The target is bacterial NAD(P)H-dependent oxidoreductase subunit E.

Target sequence: MSKQFSKEKMDEYEEILTHFPNKKAALLPTLRLVEEEFGYVDTEGCKLVADLLGLSPAYVYGVLTFYTHYNREWHGR

Starting antibody Fv, with its heavy (HC) and light (LC) chains each numbered sequentially: VH: QVQLVESGPEMRKPGESLKISCKTSGYSDVVIPIAWVRQLPGKGLQWMGIILLDQGLKRYHPSVQGHVTMSTDSSLTTAYLQWSSLKASDTGIYYCAREFVSEDGPFYLDSWGQGTLVTVSS VL: DIQLTQSPDSLAVSLGERATINCKSSQSLFHSKYQRNFLAWYQHKSGQPPKLLFFWGSTRYSGVSDRFSGSGSGTDFTLTIDNLQAEDVALYYCQHDLTSVPNFGQGTKLEIK

Backbone model:
């Protein structure tokens, strides 16, 4: 590994968690923070998110793939 | 093994509401996108949309957007398809199906519910 | 949107013979990232839900008879059924998943001659 969030992004991450009923529900906002911090979401970014949220990397990849396939606004807001 | 069990047949009149269900089971840590596919009388299969149950992400076919709503329950294991106002042209068989998701990309509907017959007539 | 046109709309084939069903896409279904064609084939028998036969154009789904084969790439795809059996009477559909609107073809009805 591995990528780590800056303090600023870690603070944003902790704030995001207060708005969701559980860590799994915060997945997409957390992936957005990875894109903001690193400019893109790659394998290492997915592992960072999986570790933070207590999810498997495969699950995180699956959600990212679905989102980019069907909702394409990930990068083109 | 992922299993999809749909709710039973429904009879309604035009203008009535309806909510049909697709209960998923047999999974743990996999992503399960659920597509809705219908067959209207004399027509082929029509993809209506897809929902990712545990994230609430959804995409509608433009032809049904605004007419139907896809949703899930609090346990995130049941997909719903609902109408606030049915039309006679909604008569048909409604299937739910799981799209397989992997690092090789999502693509195919490998598990199907048994279908729900919806009849809308005066 | 991508349009899928199947041909023929219906066909009748004698038992033991070969049935050939074509699917033509208005755009290439080859996905550059995944290096695969995003086309699937389904069998839909009366009174049953649809059944997946092939994905990625030519990859056989588990449990599908080796009498069936899928071929083609880009815009032109073919489903072939050898040694036709009575149980193969069904509607057959292709479907793409290259865009966020994964349409089906119009379907092909296969009957015994």
């Amino acid at each position: 590994m591995s990528k780590q969030f800056s303090k600023e992004k870690m603070d944003e991450y902790e704030e995001i968690l207060t708005h969701f009923p559980n860590k799994k529900a915060a997945l997409l906002p957390t992936l957005r923070l990875v894109e903001e911090e690193f400019g893109y979401v790659d394998t290492e970014g997915c592992k960072l998110v999986a570790d933070l949220l207590g999810l498997s990397p495969a699950y995180v990849y699956g959600v990212l793939t679905f989102y980019t396939h069907y909702n394409r606004e990930w990068h083109g807001r | 093994q992922v299993q999809l069990v749909e709710s039973g047949p429904e009879m309604r009149k035009p203008g009535e509401s309806l909510k049909i269900s697709c209960k998923t089971s047999g999974y743990s840590d996999v992503v399960i996108p659920i597509a809705w596919v219908r067959q209207l009388p004399g027509k082929g299969l029509q993809w209506m949309g897809i929902i990712l149950l545990d994230q609430g992400l959804k995409r509608y076919h433009p032809s049904v957007q605004g007419h139907v709503t896809m949703s899930t329950d609090s346990s995130l294991t049941t997909a719903y398809l609902q109408w606030s106002s049915l039309k006679a042209s909604d008569t048909g068989i409604y299937y739910c199906a799981r799209e397989f998701v992997s690092e090789d990309g999502p693509f195919y509907l490998d598990s199907w519910g048994q279908g729900t017959l919806v009849t809308v007539s005066s | 949107d991508i349009q899928l046109t199947q041909s023929p709309d219906s066909l009748a084939v004698s038992l033991g013979e070969r049935a050939t069903i074509n699917c033509k896409s208005s755009q290439s279904l080859f996905h550059s990232k995944y290096q695969r064609n995003f086309l699937a084939w389904y069998q839909h028998k009366s009174g049953q839900p649809p059944k997946l036969l092939f994905f990625w154009g030519s990859t056989r789904y588990s449990g599908v008879s080796d009498r069936f084969s899928g071929s083609g790439s880009g815009t032109d795809f073919t489903l072939t059924i050898d040694n036709l059996q009575a149980e193969d009477v069904a509607l057959y559909y292709c479907q793409h998943d290259l865009t966020s609107v994964p349409n089906f073809g119009q379907g092909t009805k296969l009957e015994i001659k």

All structures and binding outcomes here are computed predictions, not measurements.

HC Ile50, in CDR-H2, rests against target Phe66 and Tyr70. If I need a binder at least as good as the starting template, does the HC Ile50Asp mutant clear that bar?

Result: No, it is predicted to fall short, and the model cannot place it reliably. A charged carboxylate probably makes a poor partner for two aromatic rings.

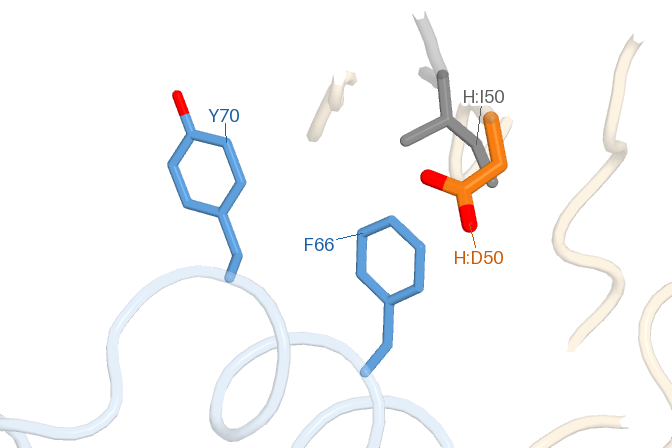
HC Ile50Asp beside target Phe66 and Tyr70, with the old side chain gray, the new one orange and target residues blue. Here and below, any dashes link polar atoms that lie close in one sampled model; the discussion ignores those that don't recur across predictions.

In CDR-L3, LC Leu98 grazes target His69, and LC Pro102 grazes target Tyr70. How would LC Leu98Ser with LC Pro102Phe change the interaction?

Result: It likely wouldn't change it, so the template stays. LC Ser98 remains marginal, while LC Phe102 settles against target Tyr70. The added aromatic contact brings this pair no evident gain.

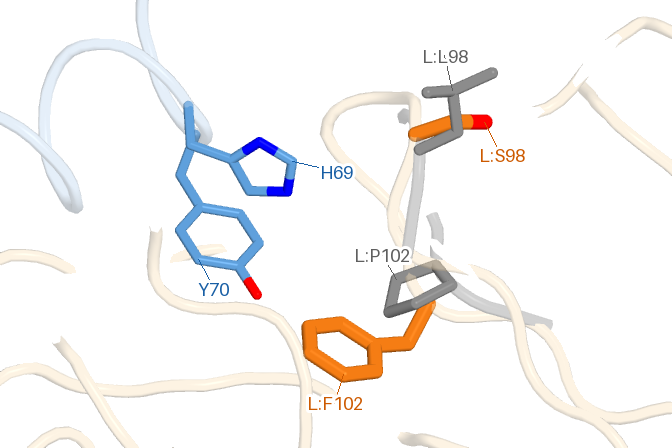
LC Leu98Ser and Pro102Phe with target His69 and Tyr70.

HC Leu52, in CDR-H2, lies against target Val63 and Phe66. What happens to affinity when HC Leu52Val is introduced?

Result: Predicted affinity falls sharply, and no dependable binding mode emerges. Valine is still hydrophobic, but it is shorter and branches closer to the backbone, so leucine's reach and shape probably matter.

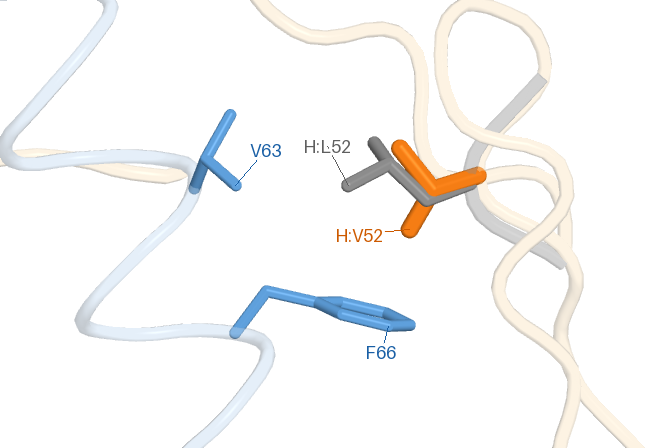
HC Leu52Val, laid onto the template's pose, with target Val63 and Phe66.

HC Ile50 contacts target Phe66 and Tyr70, while HC Leu57, also in CDR-H2, contacts target Leu28, Phe66 and Tyr67. Does HC Ile50Phe with HC Leu57Ile render the binder less effective?

Result: Yes, it is predicted to be less effective, and its placement is uncertain. Both substitutions stay hydrophobic, which suggests that shape matters around target Phe66, though either could be responsible.

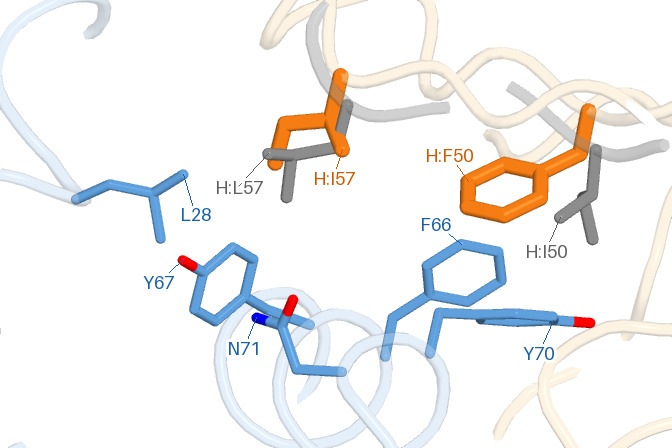
HC Ile50Phe and Leu57Ile with target Leu28, Phe66, Tyr67, Tyr70 and Asn71.

HC Lys58, in CDR-H2, has no steady target contact. HC Glu99, in CDR-H3, lies against target Tyr70 and hydrogen-bonds to it. Is HC Lys58Asn with HC Glu99Ile at least as good as the template?

Result: No, it is expected to fall short, and its contacts cannot be read with confidence. Isoleucine's side chain cannot make the hydrogen bond, a plausible cost, but the substitutions are not separated.

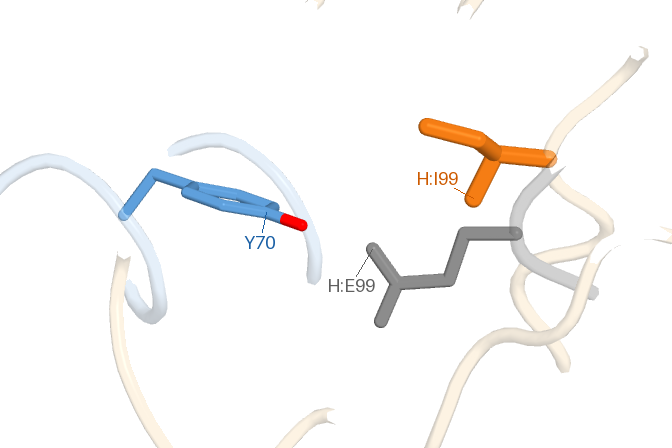
HC Glu99Ile beside target Tyr70.

HC Leu57 covers target Leu28, Phe66 and Tyr67, while HC Lys58 makes no lasting contact. How would HC Leu57Glu with HC Lys58Asn change the interaction?

Result: It would be expected to weaken it, and the modelled complex is unreliable. Charge on this hydrophobic patch is a likely cause, although HC Lys58Asn, shared with the previous mutant, may contribute.

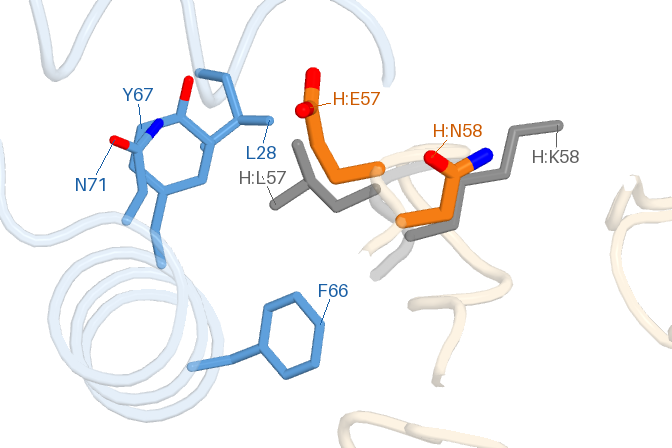
HC Leu57Glu and Lys58Asn with target Leu28, Phe66, Tyr67 and Asn71.

HC Asp54, in CDR-H2, touches target Lys24 and Tyr59, forming a salt bridge with the first and a hydrogen bond with the second. HC Leu57 covers the hydrophobic patch at target Leu28. What happens to affinity with HC Asp54Thr and HC Leu57Ala?

Result: Computed affinity falls, with no well-defined pose. Threonine removes the salt bridge's negative charge, and alanine removes most of a hydrophobic side chain. Either loss could explain the decline.

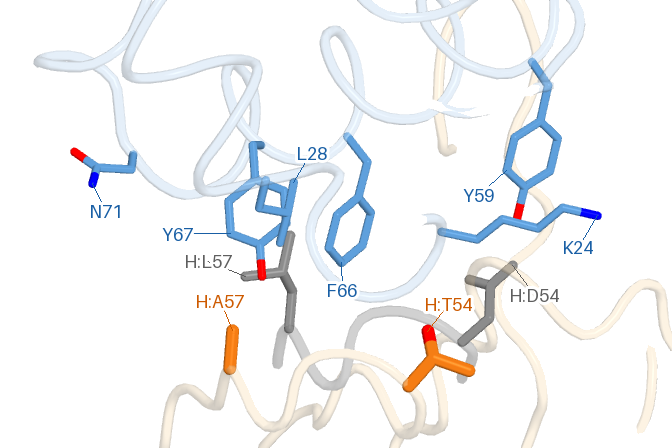
HC Asp54Thr and Leu57Ala with target Lys24, Leu28, Tyr59, Phe66, Tyr67 and Asn71.

LC Asp97, in CDR-L3, lies against target His69, makes a backbone hydrogen bond to it, and has further hydrogen bonds to target His69 and Tyr70. Does LC Asp97Thr render the binder less effective?

Result: No, it is predicted to be far more effective, and it becomes the template. LC Thr97 keeps only the backbone bond to target His69, while HC Lys58 gains a backbone hydrogen bond to target Asn71. These contacts alone do not explain so large a gain. Perhaps aspartate costs more to strip of water than its hydrogen bonds repay.

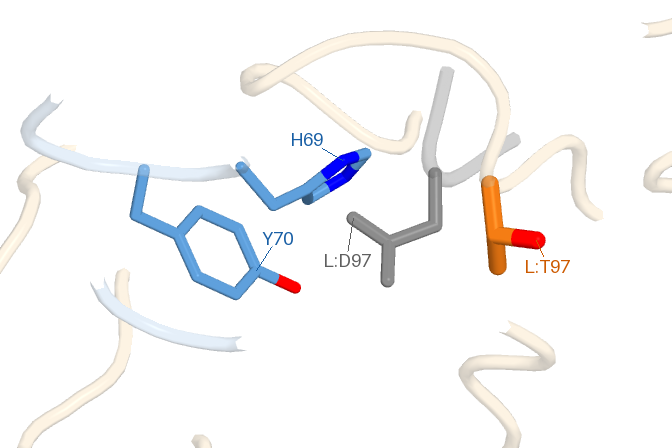
LC Asp97Thr with target His69 and Tyr70.

In the new template, HC Ile50 still meets target Phe66 and Tyr70. I need a binder at least this good, so does HC Ile50Glu clear the bar?

Result: No, it is predicted to fall far short, and the model finds no convincing pose. Like aspartate, the longer glutamate probably forces charge into a spot suited to a nonpolar side chain.

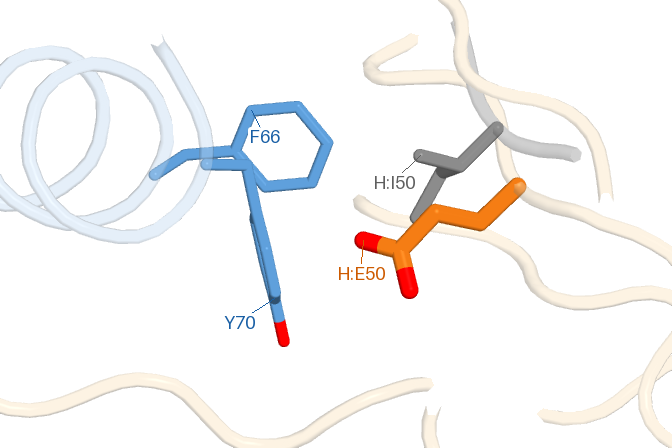
HC Ile50Glu with target Phe66 and Tyr70.

HC Ser102, in CDR-H3, only brushes target Thr65. How would HC Ser102Gln change the interaction?

Result: It likely wouldn't change it, and the template is kept. HC Gln102 makes a backbone hydrogen bond to target Thr65, but such a bond need not depend on the longer side chain.

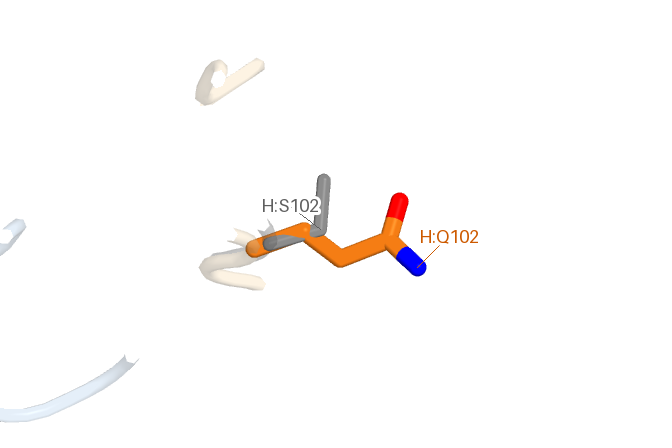
HC Ser102Gln, with no target residue close enough to be drawn.

HC Gln55, in CDR-H2, touches target Leu27 and Val63 and hydrogen-bonds to target Tyr59 and the backbone of target Lys24. What happens to affinity when HC Gln55Lys is introduced?

Result: Predicted affinity falls steeply. HC Lys55 retains only the bond to the target's backbone, and HC Asp54 loses its salt bridge. A positive charge probably suits neither the nonpolar surface nor the nearby target Lys24.

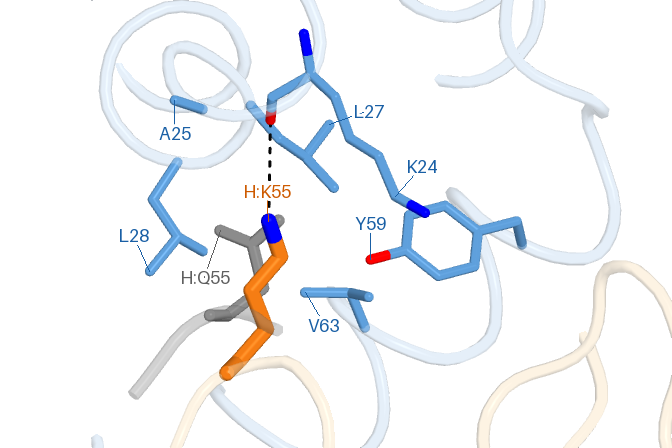
HC Gln55Lys with target Lys24, Ala25, Leu27, Leu28, Tyr59 and Val63.

In CDR-H2, HC Ile51 skims target Phe66, while HC Leu52 presses on target Val63 and Phe66. Does HC Ile51Leu with HC Leu52Ser render the binder less effective?

Result: Yes, it is predicted to be much less effective, and its pose is doubtful. Small, polar serine is the likelier cause, since even valine at HC position 52 fares badly, but HC Ile51Leu is not tested alone.

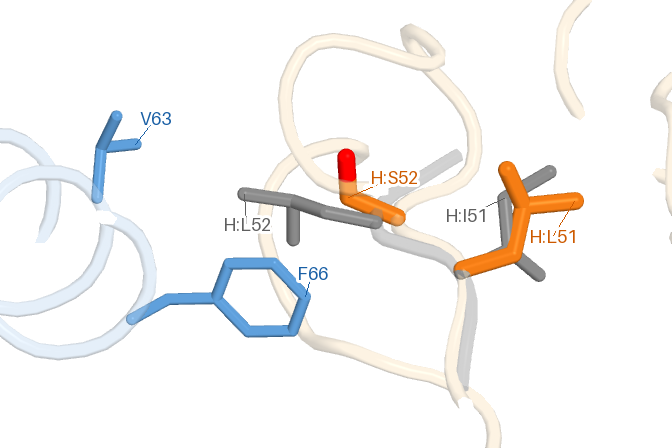
HC Ile51Leu and Leu52Ser, laid onto the template's pose, with target Val63 and Phe66.

HC Val31, in CDR-H1, contacts target Tyr59 and Gly62. HC Gln55 touches target Leu27 and Val63 and hydrogen-bonds to target Lys24 and Tyr59. Is HC Val31Pro with HC Gln55Tyr at least as good as the template?

Result: Yes, it is predicted to surpass it, and both substitutions enter the template. HC Pro31 adds contact with target Val63. HC Tyr55 keeps the bond to the backbone of target Lys24 and spreads across target Ala25, Leu27, Tyr59 and Val63, giving up the hydrogen bond to that tyrosine.

Elsewhere, HC Val30 gains contact with target Ala58 and HC Ser102 a backbone hydrogen bond to target Thr65, while HC Asp54 stops packing against target Tyr59. Broader nonpolar coverage probably helps, and proline may stiffen its loop, but neither substitution can be credited alone.

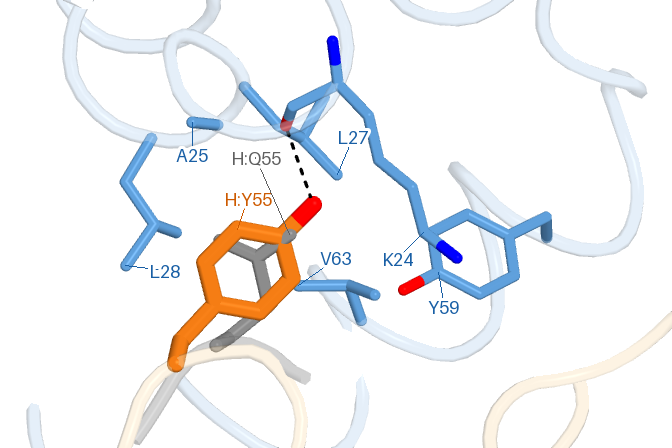
HC Gln55Tyr with target Lys24, Ala25, Leu27, Leu28, Tyr59 and Val63.

HC Leu52 sits against target Val63 and Phe66, whereas HC Tyr108, in CDR-H3, has no steady target contact. How would HC Leu52Asn with HC Tyr108Ala change the interaction?

Result: It would be expected to weaken it greatly. HC Asn52 reaches only target Phe66, and HC Ala108 stays out of contact. HC Asp54 loses its salt bridge, HC Asp29 its backbone bond to target Ser56, and HC Val101 its contact with target Gly62. This fits a need for leucine at HC position 52, though removing the tyrosine could also unsettle CDR-H3.

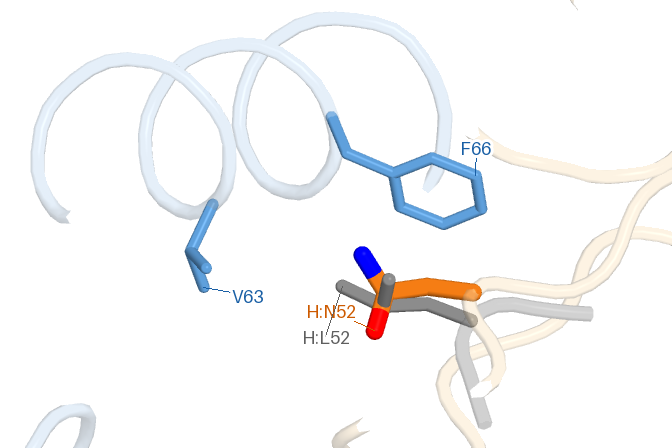
HC Leu52Asn with target Val63 and Phe66.

LC Leu98 makes only glancing contact with target His69. What happens to affinity when LC Leu98Tyr is introduced?

Result: Predicted affinity holds steady, and the template stays. The tyrosine is just as peripheral, as serine was, so this side chain probably contributes little.

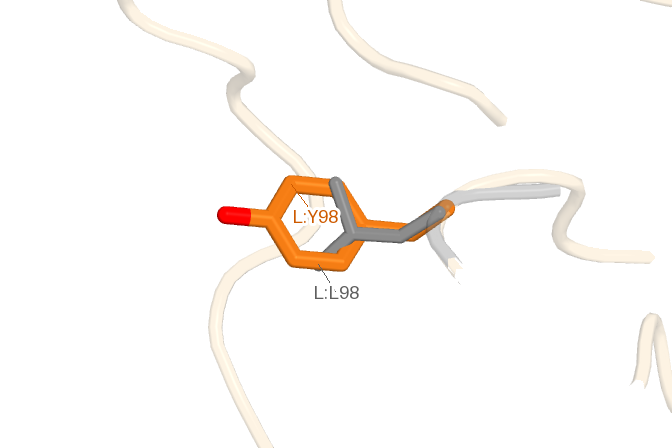
LC Leu98Tyr, with no target residue near enough to be drawn.

HC Ile32, in CDR-H1, has no steady target contact, while HC Val101, in CDR-H3, nestles against target Gly62, Thr65 and Phe66. Does HC Ile32Leu with HC Val101Ser render the binder less effective?

Result: Yes, it is predicted to be less effective. HC Leu32 remains out of contact, and HC Ser101 merely grazes target Thr65. The HC Asp54 salt bridge and the HC Ser102 backbone bond also disappear. Losing valine's nonpolar bulk is the likelier cause, though it is not isolated.

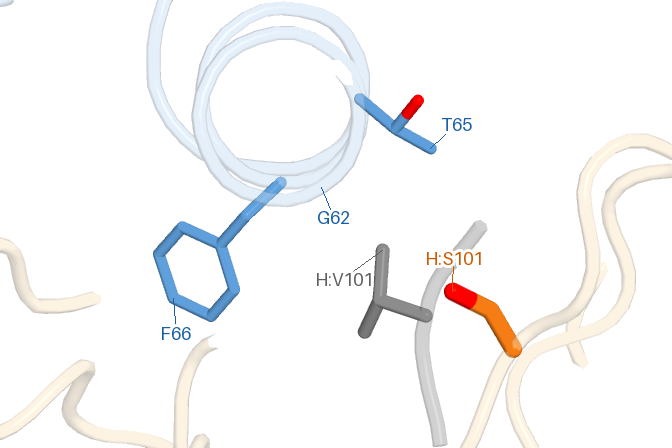
HC Val101Ser with target Gly62, Thr65 and Phe66.

HC Pro33, in CDR-H1, leans on target Phe66. If I need to at least equal the template, does HC Pro33Asn clear that bar?

Result: Yes, it is predicted to match it, though the template is retained. HC Asn33 still meets target Phe66. The backbone bonds of HC Asp29 and HC Ser102 are lost, as is HC Val101's contact with target Gly62, which suggests that these are dispensable here.

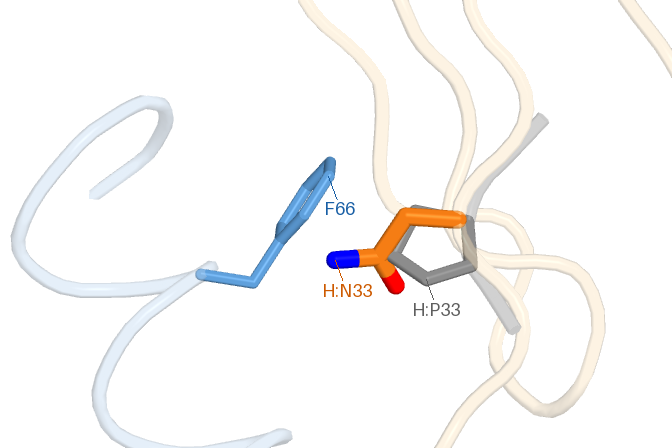
HC Pro33Asn beside target Phe66.

HC Val30, in CDR-H1, rests on target Ala58. How would HC Val30Gly change the interaction?

Result: It likely wouldn't change it, so the template stands. HC Gly30 only skims target Ala58 and Tyr59, implying that valine's contact adds little.

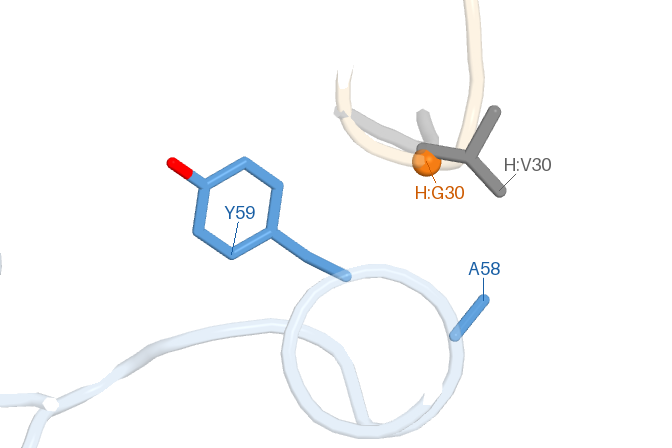
HC Val30Gly with target Ala58 and Tyr59.

The best design carries LC Asp97Thr, HC Val31Pro and HC Gln55Tyr. It has a confidently modelled interface and is predicted to bind far better than the starting antibody.

Final sequence: VH: QVQLVESGPEMRKPGESLKISCKTSGYSDVPIPIAWVRQLPGKGLQWMGIILLDYGLKRYHPSVQGHVTMSTDSSLTTAYLQWSSLKASDTGIYYCAREFVSEDGPFYLDSWGQGTLVTVSS VL: DIQLTQSPDSLAVSLGERATINCKSSQSLFHSKYQRNFLAWYQHKSGQPPKLLFFWGSTRYSGVSDRFSGSGSGTDFTLTIDNLQAEDVALYYCQHTLTSVPNFGQGTKLEIK

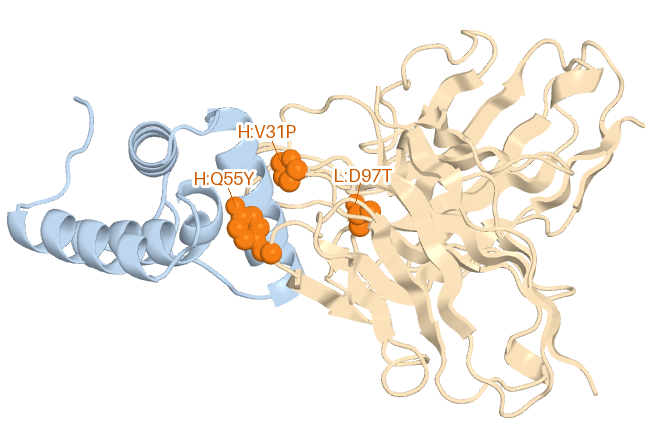
The final complex, with the target pale blue, the binder pale orange and side chains that differ from the start as orange spheres.

The predictions favor close-fitting nonpolar side chains on the helical surface around target Val63, Phe66 and Tyr70. HC Ile50 and HC Leu52 have the clearest support, since single substitutions at each are damaging. HC Leu57 and HC Val101 also appear worth keeping, on the evidence of paired substitutions. HC Pro31 and HC Tyr55 together extend this coverage around target Tyr59 and Val63.

Among polar contacts, the predictions favor neutral threonine over aspartate at LC position 97, beside target His69. Less directly, they support keeping HC Asp54 opposite target Lys24 and HC Glu99 bonded to target Tyr70. HC positions 30, 33 and 102 and LC positions 98 and 102 tolerate the changes tried, without gain.

The models disfavor acids at HC position 50, shorter or polar side chains at HC position 52, and lysine at HC position 55. Chemistry and shape that suit the local surface appear to matter more than additional hydrogen bonds.